Scientist: The target is the bacterial protein ApaG: MSNTLTRGVRIIAEPRFVPEQSDPDSGLFVFGYHIIIRNEGETPVQLRSRHWIITNGEGAVEEVRGPGVVGYQPIIAPGESFQYVSGCPLDTPVGTLHGSFQMVEAQGNAFDARIAPFRLMVPNILQ

The starting minibinder is: MSMEELLEKYREYFSEEEYKEFELIIEVFEEQKKKNPGEKIRAEFIGFGVVDNEESFEALLEKRKKELQ

The two are predicted to dock like this:
């Protein structure tokens, strides 16, 4: 789980392992994650793009950049939230995600809303 | 028609990898909706779009079908 506040924009990330879509024998470990973007500030913000940094259990890094959430660039009013779910396949049973959302304030000022690192891991892997 | 049934109807327009990713996102989405009834949650289908219900999902699938014709 991750929970970060930047300039009034709170980002919550809640991962889970998805065993039904995974195949450990072939090295496929699939995770879902729920993102909550909450505007706790006083003016509207717009989500313009995203940057994800994915590190697997062997230290291999993959970066994903793109406009909005697949081109959807919501304007989030004060006190409102934008929520979505997505997936992350890994080739190891553990990894990390972190990154940022590129936000624009009502006055045109751009900033990154940070996503603090959180773990993706198969439960009970240390047993 | 459920999202799972809609996906199966459009099976031929997706690669095996794409189809498995769609099944993943549908499962995560349905589970999250059960946990948080009444909340507006969307599902991201990477490379395709964002949907919030069966109607918008069918529109996304129709768009894929049209693009391959």
């Amino acid at each position: 789980m991750s929970n970060t506040l930047t300039r009034g924009v709170r980002i919550i990330a809640e991962p889970r392992f998805v065993p039904e879509q995974s195949d450990p024998d072939s090295g496929l470990f699939v995770f879902g994650y729920h993102i909550i973007i909450r505007n706790e500030g006083e003016t509207p913000v717009q989500l313009r793009s995203r940057h994800w940094i994915i590190t697997n259990g062997e230290g291999a890094v993959e970066e994903v950049r793109g406009p909005g959430v697949v081109g959807y660039q919501p304007i989030i009013a004060p006190g409102e939230s934008f929520q979505y779910v997505s997936g992350c396949p890994l080739d190891t049973p553990v990894g990390t995600l972190h990154g940022s959302f590129q936000m624009v304030e009502a006055q045109g000022n751009a900033f990154d809303a940070r996503i603090a690192p959180f773990r993706l891991m198969v439960p009970n892997i240390l047993q | 028609m459920s999202m799972e049934e809609l996906l199966e109807k459009y099976r031929e327009y997706f690669s095996e990898e794409e189809y498995k990713e769609f099944e993943l996102i549908i499962e995560v989405f349905e589970e999250q909706k059960k946990k948080n009834p009444g909340e507006k949650i969307r599902a991201e289908f990477i490379g395709f779009g964002v949907v919030d219900n069966e109607e918008s999902f069918e529109a996304l699938l129709e768009k894929r079908k049209k693009e391959l014709q």

All structures and binding outcomes here are computed rather than measured.

What does the binder swap E44F do?

Colleague: Predicted affinity decreases sharply. E44, in the binder's first strand, forms a salt bridge with target R50 and hydrogen bonds with target S86 and the V85 backbone. Phenylalanine's side chain offers neither charge nor polarity, which may explain the loss, though the variant cannot be placed reliably on the target.

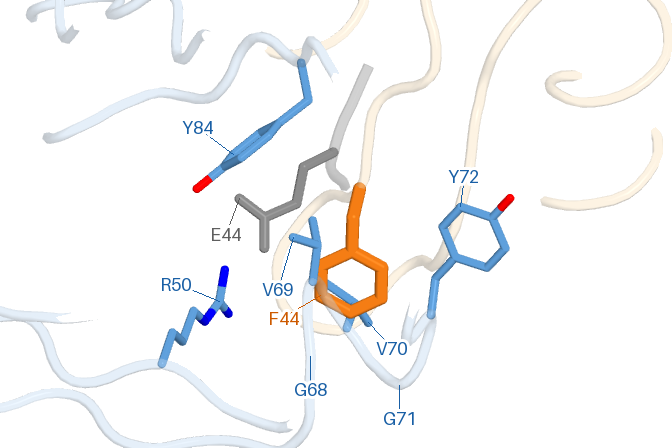
E44F is overlaid on the earlier pose, with the old side chain gray, the new one orange, and target residues including R50, V69 and Y84 blue. Each close-up shows one of several predicted models, with close polar atoms joined by dashes; some don't hold up in repeat predictions, and the text doesn't count them.

Scientist: What about I25V with A43D?

Colleague: Computed binding goes far down. I25, in the binder's second helix, rests against target S86, while A43 in its first strand grazes target V85. No dependable pose emerges for the variant. A shorter side chain or a charge beside valine could each hurt, but this trial cannot separate them.

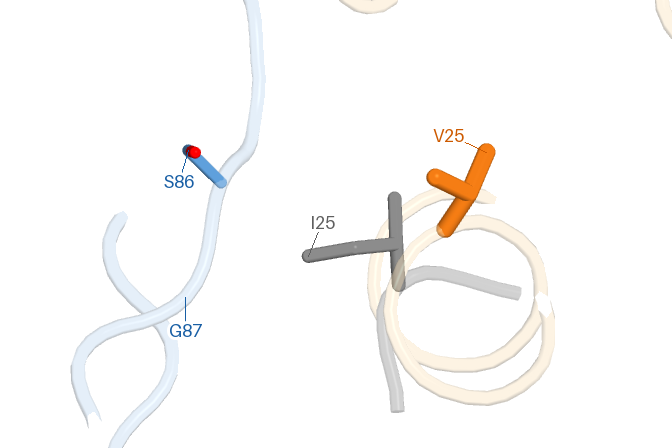
I25V is overlaid on the earlier pose beside target S86 and G87.

Scientist: And R42V?

Colleague: The modelled interaction gets stronger, making this the running best. Binder position 42 keeps its strand-pairing backbone hydrogen bonds to target Q83 and V85, while its packing shifts from target Y72 and F82 to F82 and Y84. Valine favors strands and probably suits this aromatic patch better than a flexible, charged arginine.

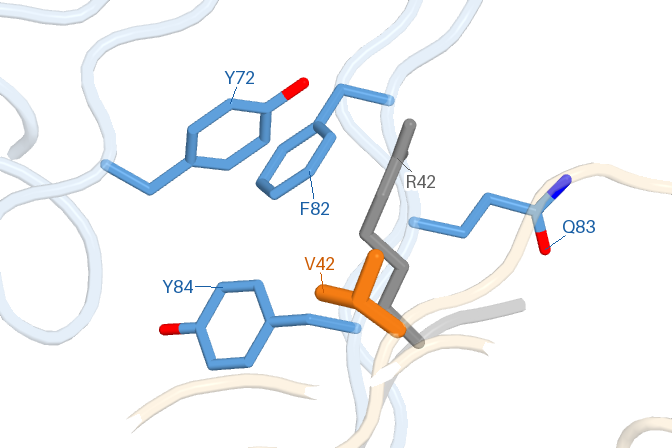
R42V is shown with target Y72, F82, Q83 and Y84.

Scientist: With V42 in place, how does I41Y fare?

Colleague: It is a much poorer predicted binder. I41, in the loop before the binder's first strand, lies against target Q83 and Y84. Tyrosine's rigid ring may be too bulky there, but without a trustworthy pose that remains a guess.

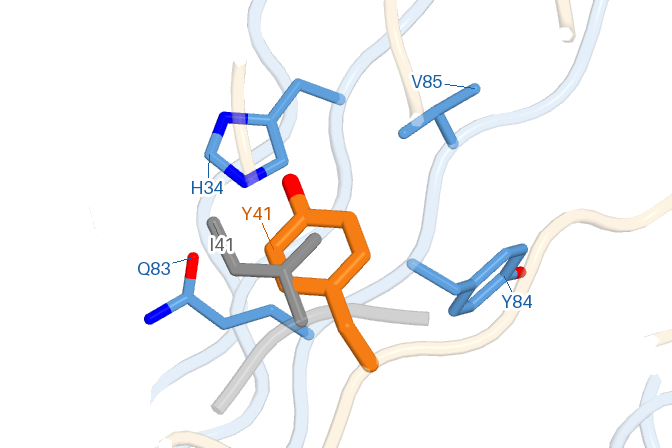
I41Y is shown near target H34, Q83, Y84 and V85.

Scientist: What happens with V28L?

Colleague: Predicted affinity is about level, so V28 stays. From the binder's second helix, leucine keeps the contact with target V85 and also reaches G32. Meanwhile, binder E27 and E31 lose their packing against target E20 and R16, so gains and losses may cancel.

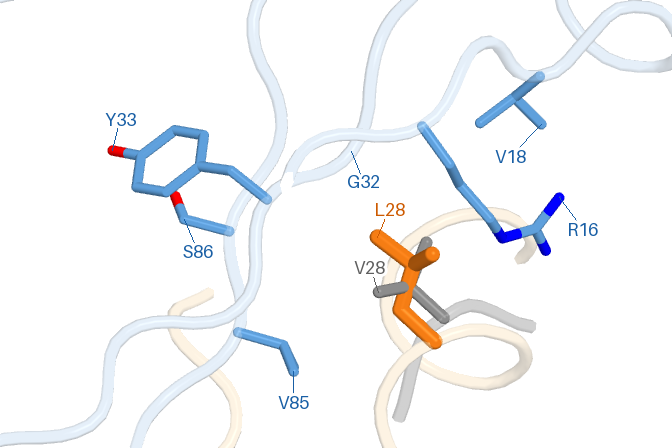
V28L is shown with target residues including G32 and V85.

Scientist: How about E27R, I41H and V42I together?

Colleague: The modelled interaction gets far weaker. Binder E27, on the second helix, has a salt bridge to target R16, whereas arginine only brushes target V18 and E20. Binder positions 41 and 42 both lose target Y84, though I42 gains Y72. Either loss could matter, and no single swap can be blamed.

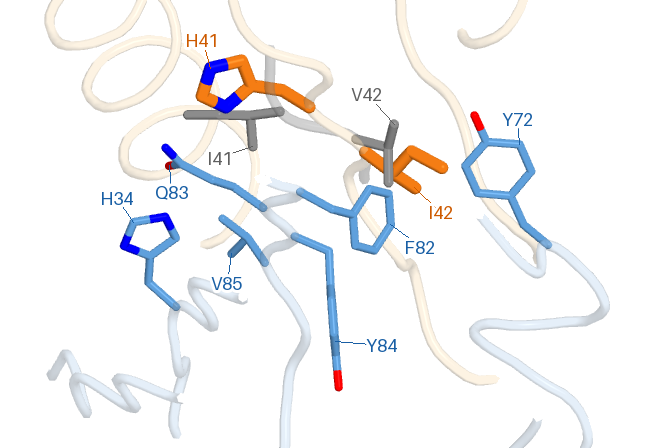
V42I and I41H are shown with target residues including Y72, F82, Q83 and Y84.

Scientist: And E27L, Q32V and I46P?

Colleague: Computed binding goes up, and all three enter the running best. Binder L27 gives up the salt bridge to target R16 but still touches E20, now without like-charge repulsion. Along the same helix, V32 loses a hydrogen bond to target H34 while still packing against H34 and V85. Binder loop position 46 only skims target S86 either way. Charge relief and nonpolar packing are plausible reasons, but the credit belongs to the group.

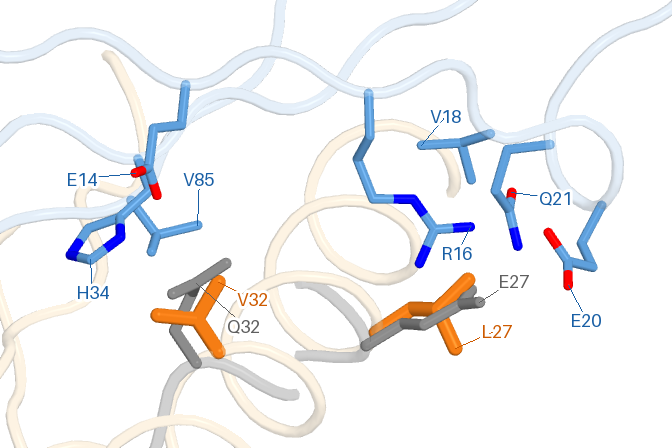
E27L and Q32V are shown with target residues including R16, E20, H34 and V85.

Scientist: What does I25L do on that background?

Colleague: Predicted affinity hardly moves, and I25 stays. Leucine touches target G87 as well as S86. Elsewhere, a salt bridge forms between binder K20 and target D23 while the one between binder E31 and target R16 disappears, perhaps an even trade.

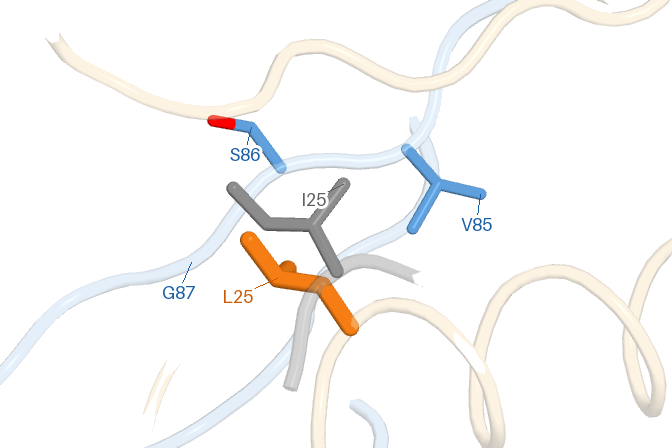
I25L is shown beside target V85, S86 and G87.

Scientist: And I25M?

Colleague: Computed binding is essentially unchanged, so the swap is not kept. Methionine contacts target V85 in addition to S86. This position seems to accept several nonpolar side chains of similar size.

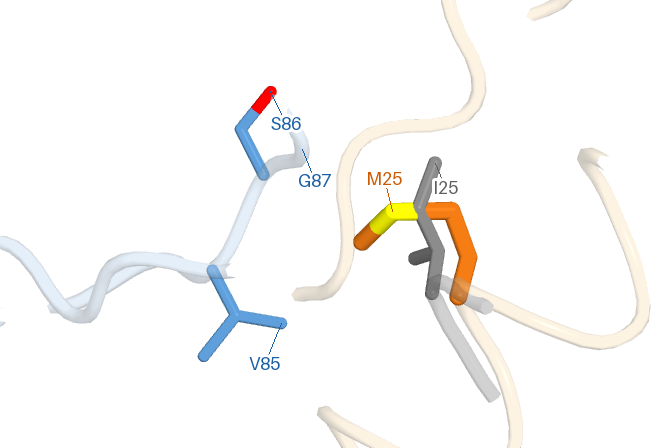
I25M is shown beside target V85, S86 and G87.

Scientist: What comes of V28N with V42Q?

Colleague: The pair makes a poorer predicted binder. Binder N28 gains hydrogen bonds to the target backbone at Y33 and S86 but loses its packing against V85. Binder Q42 keeps the strand pairing but loses target Y84. The new bonds apparently do not repay the lost nonpolar contact, though neither swap is tested alone.

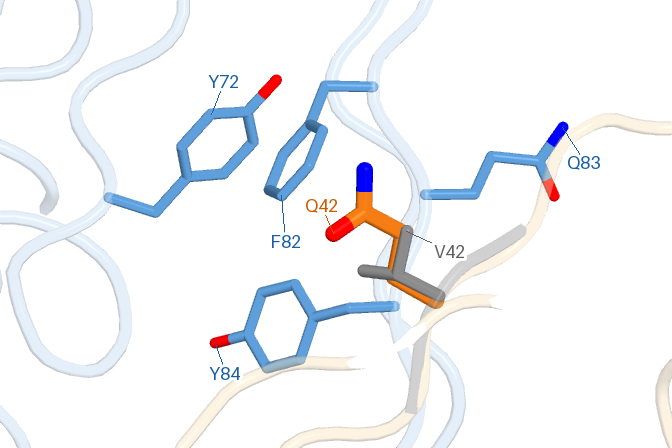
V42Q is shown with target Y72, F82, Q83 and Y84.

Scientist: Suppose the trial combines V42L, E44I and G49A?

Colleague: Predicted affinity decreases steeply. Binder I44 still lies against target V69 and V70, but the R50 salt bridge and the hydrogen bonds to V85 and S86 are gone. Binder L42 loses target Y84. In the binder's second strand, A49 makes no lasting contact, and V50 comes away from target V69 and V70. Losing E44 is a likely contributor, although the other swaps may share the blame.

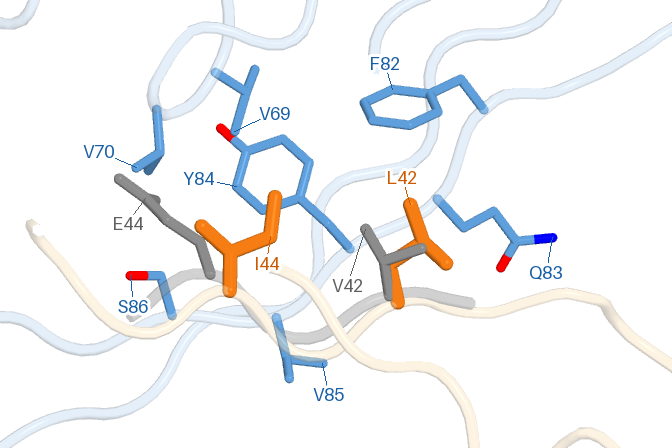
E44I and V42L are shown with target residues including V69, V70, F82 and Y84.

Scientist: What about E39N, K40L and V50I?

Colleague: Computed binding goes down. In the binder's loop, E39 hydrogen-bonds to target Q83, which the shorter asparagine scarcely reaches. Binder position 40 has little contact either way, and I50 meets target V69, V70 and Y72 just as valine does. The missing hydrogen bond is the clearest difference, but its effect is not isolated.

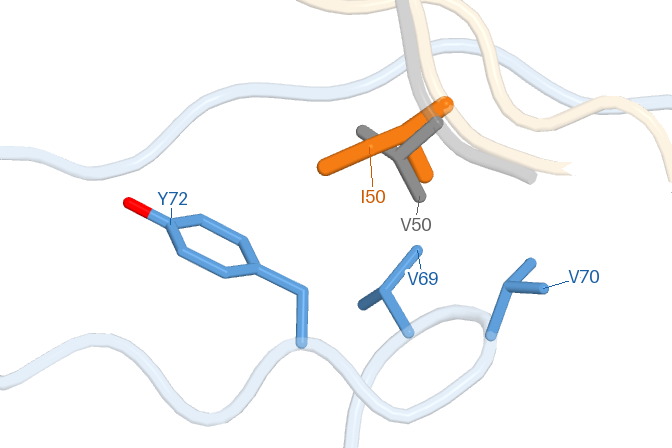
V50I is shown against target V69, V70 and Y72.

Scientist: And I41M with E44V?

Colleague: The modelled interaction gets much weaker. Binder M41 retains the contact with target Q83. Binder V44 hydrogen-bonds through its backbone to target V85 and S86 but cannot form the R50 salt bridge, and binder V50 again loses target V69 and V70. The repeated pattern suggests that glutamate holds this region in place, though M41 may also contribute to the drop.

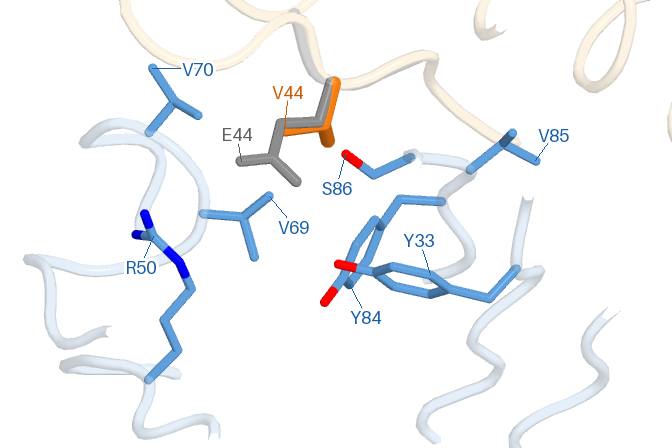
E44V is shown with target residues including R50, V69, V70 and S86.

Scientist: How do I41L and V42F fare?

Colleague: Predicted affinity increases, and both join the running best. Binder L41 extends from target Q83 to Y84 and V85. Binder F42 reaches target Y72, F82 and Y84 at once, with the strand pairing intact. Its ring probably covers the aromatic patch more fully, though either swap could supply the gain.

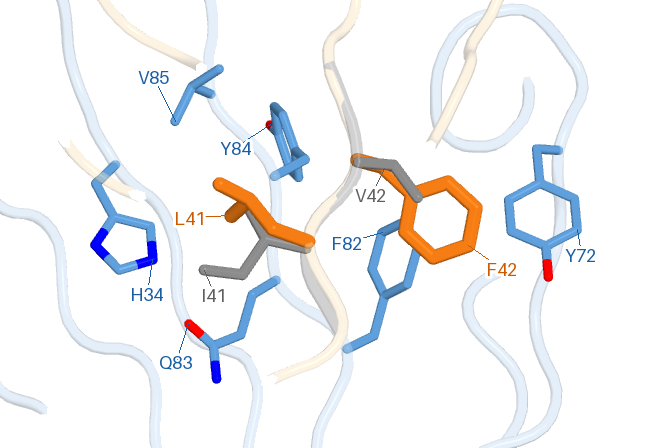
V42F and I41L are shown with target residues including Y72, F82, Y84 and V85.

Scientist: What happens with V28I, N36Y and F42E?

Colleague: The result is a far poorer predicted binder. Binder I28 adds target V18, and Y36, in the binder's loop, packs against target H34 and hydrogen-bonds to E14. However, binder E42 loses target Y72 and puts a charge against F82 and Y84. That cost may outweigh the added contacts, but the three effects cannot be separated.

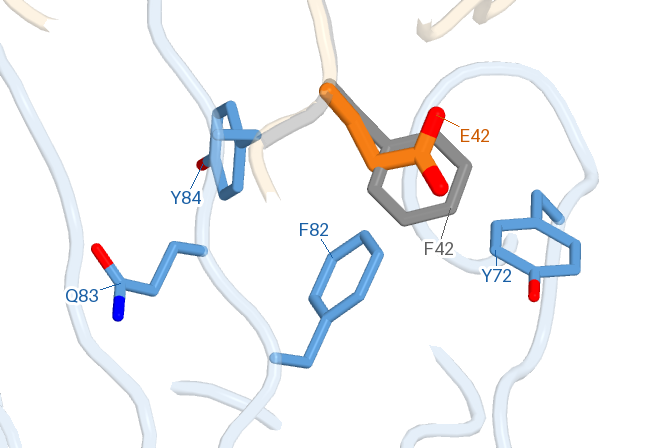
F42E is shown with target Y72, F82, Q83 and Y84.

Scientist: And V32S?

Colleague: Computed binding goes down. Binder V32 sits against target H34 and V85, whereas serine hardly meets either. This swap stands alone, and the likely reason is that serine is too small and polar to fill the space.

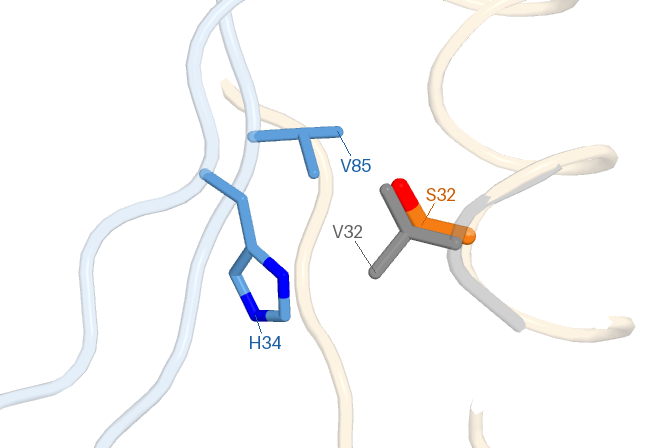
V32S is shown beside target H34 and V85.

Scientist: Which design is best overall?

Colleague: The one carrying E27L, Q32V, I41L, R42F and I46P, a far better predicted binder than the start, with a confidently modelled interface. Its sequence is: MSMEELLEKYREYFSEEEYKEFELIILVFEEVKKKNPGEKLFAEFPGFGVVDNEESFEALLEKRKKELQ

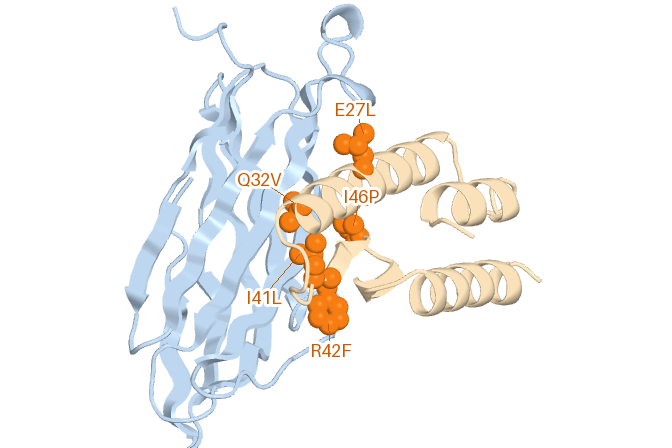
The final complex shows the target in pale blue and the binder in pale orange, with side chains that differ from the start as orange spheres.

Scientist: What does this target want from a binder?

Colleague: The predictions favor a binder strand paired with the backbone of target Q83 and V85, carrying glutamate at 44 to meet target R50. At binder position 42 they favor a nonpolar side chain facing target Y72, F82 and Y84, with phenylalanine alongside L41 the best combination tried. Binder E39 adds a hydrogen bond to target Q83, and binder V50 covers target V69 and V70.

On the binder's second helix, they favor nonpolar packing: isoleucine, leucine or methionine at 25, valine or leucine at 28, and valine at 32 against target H34 and V85. Leucine at 27, beside target E20, is supported only as part of a group.

They argue against replacing binder E44 with a nonpolar residue, putting tyrosine at 41 or shrinking 32 to serine, and, less directly, against polar or charged side chains at 42.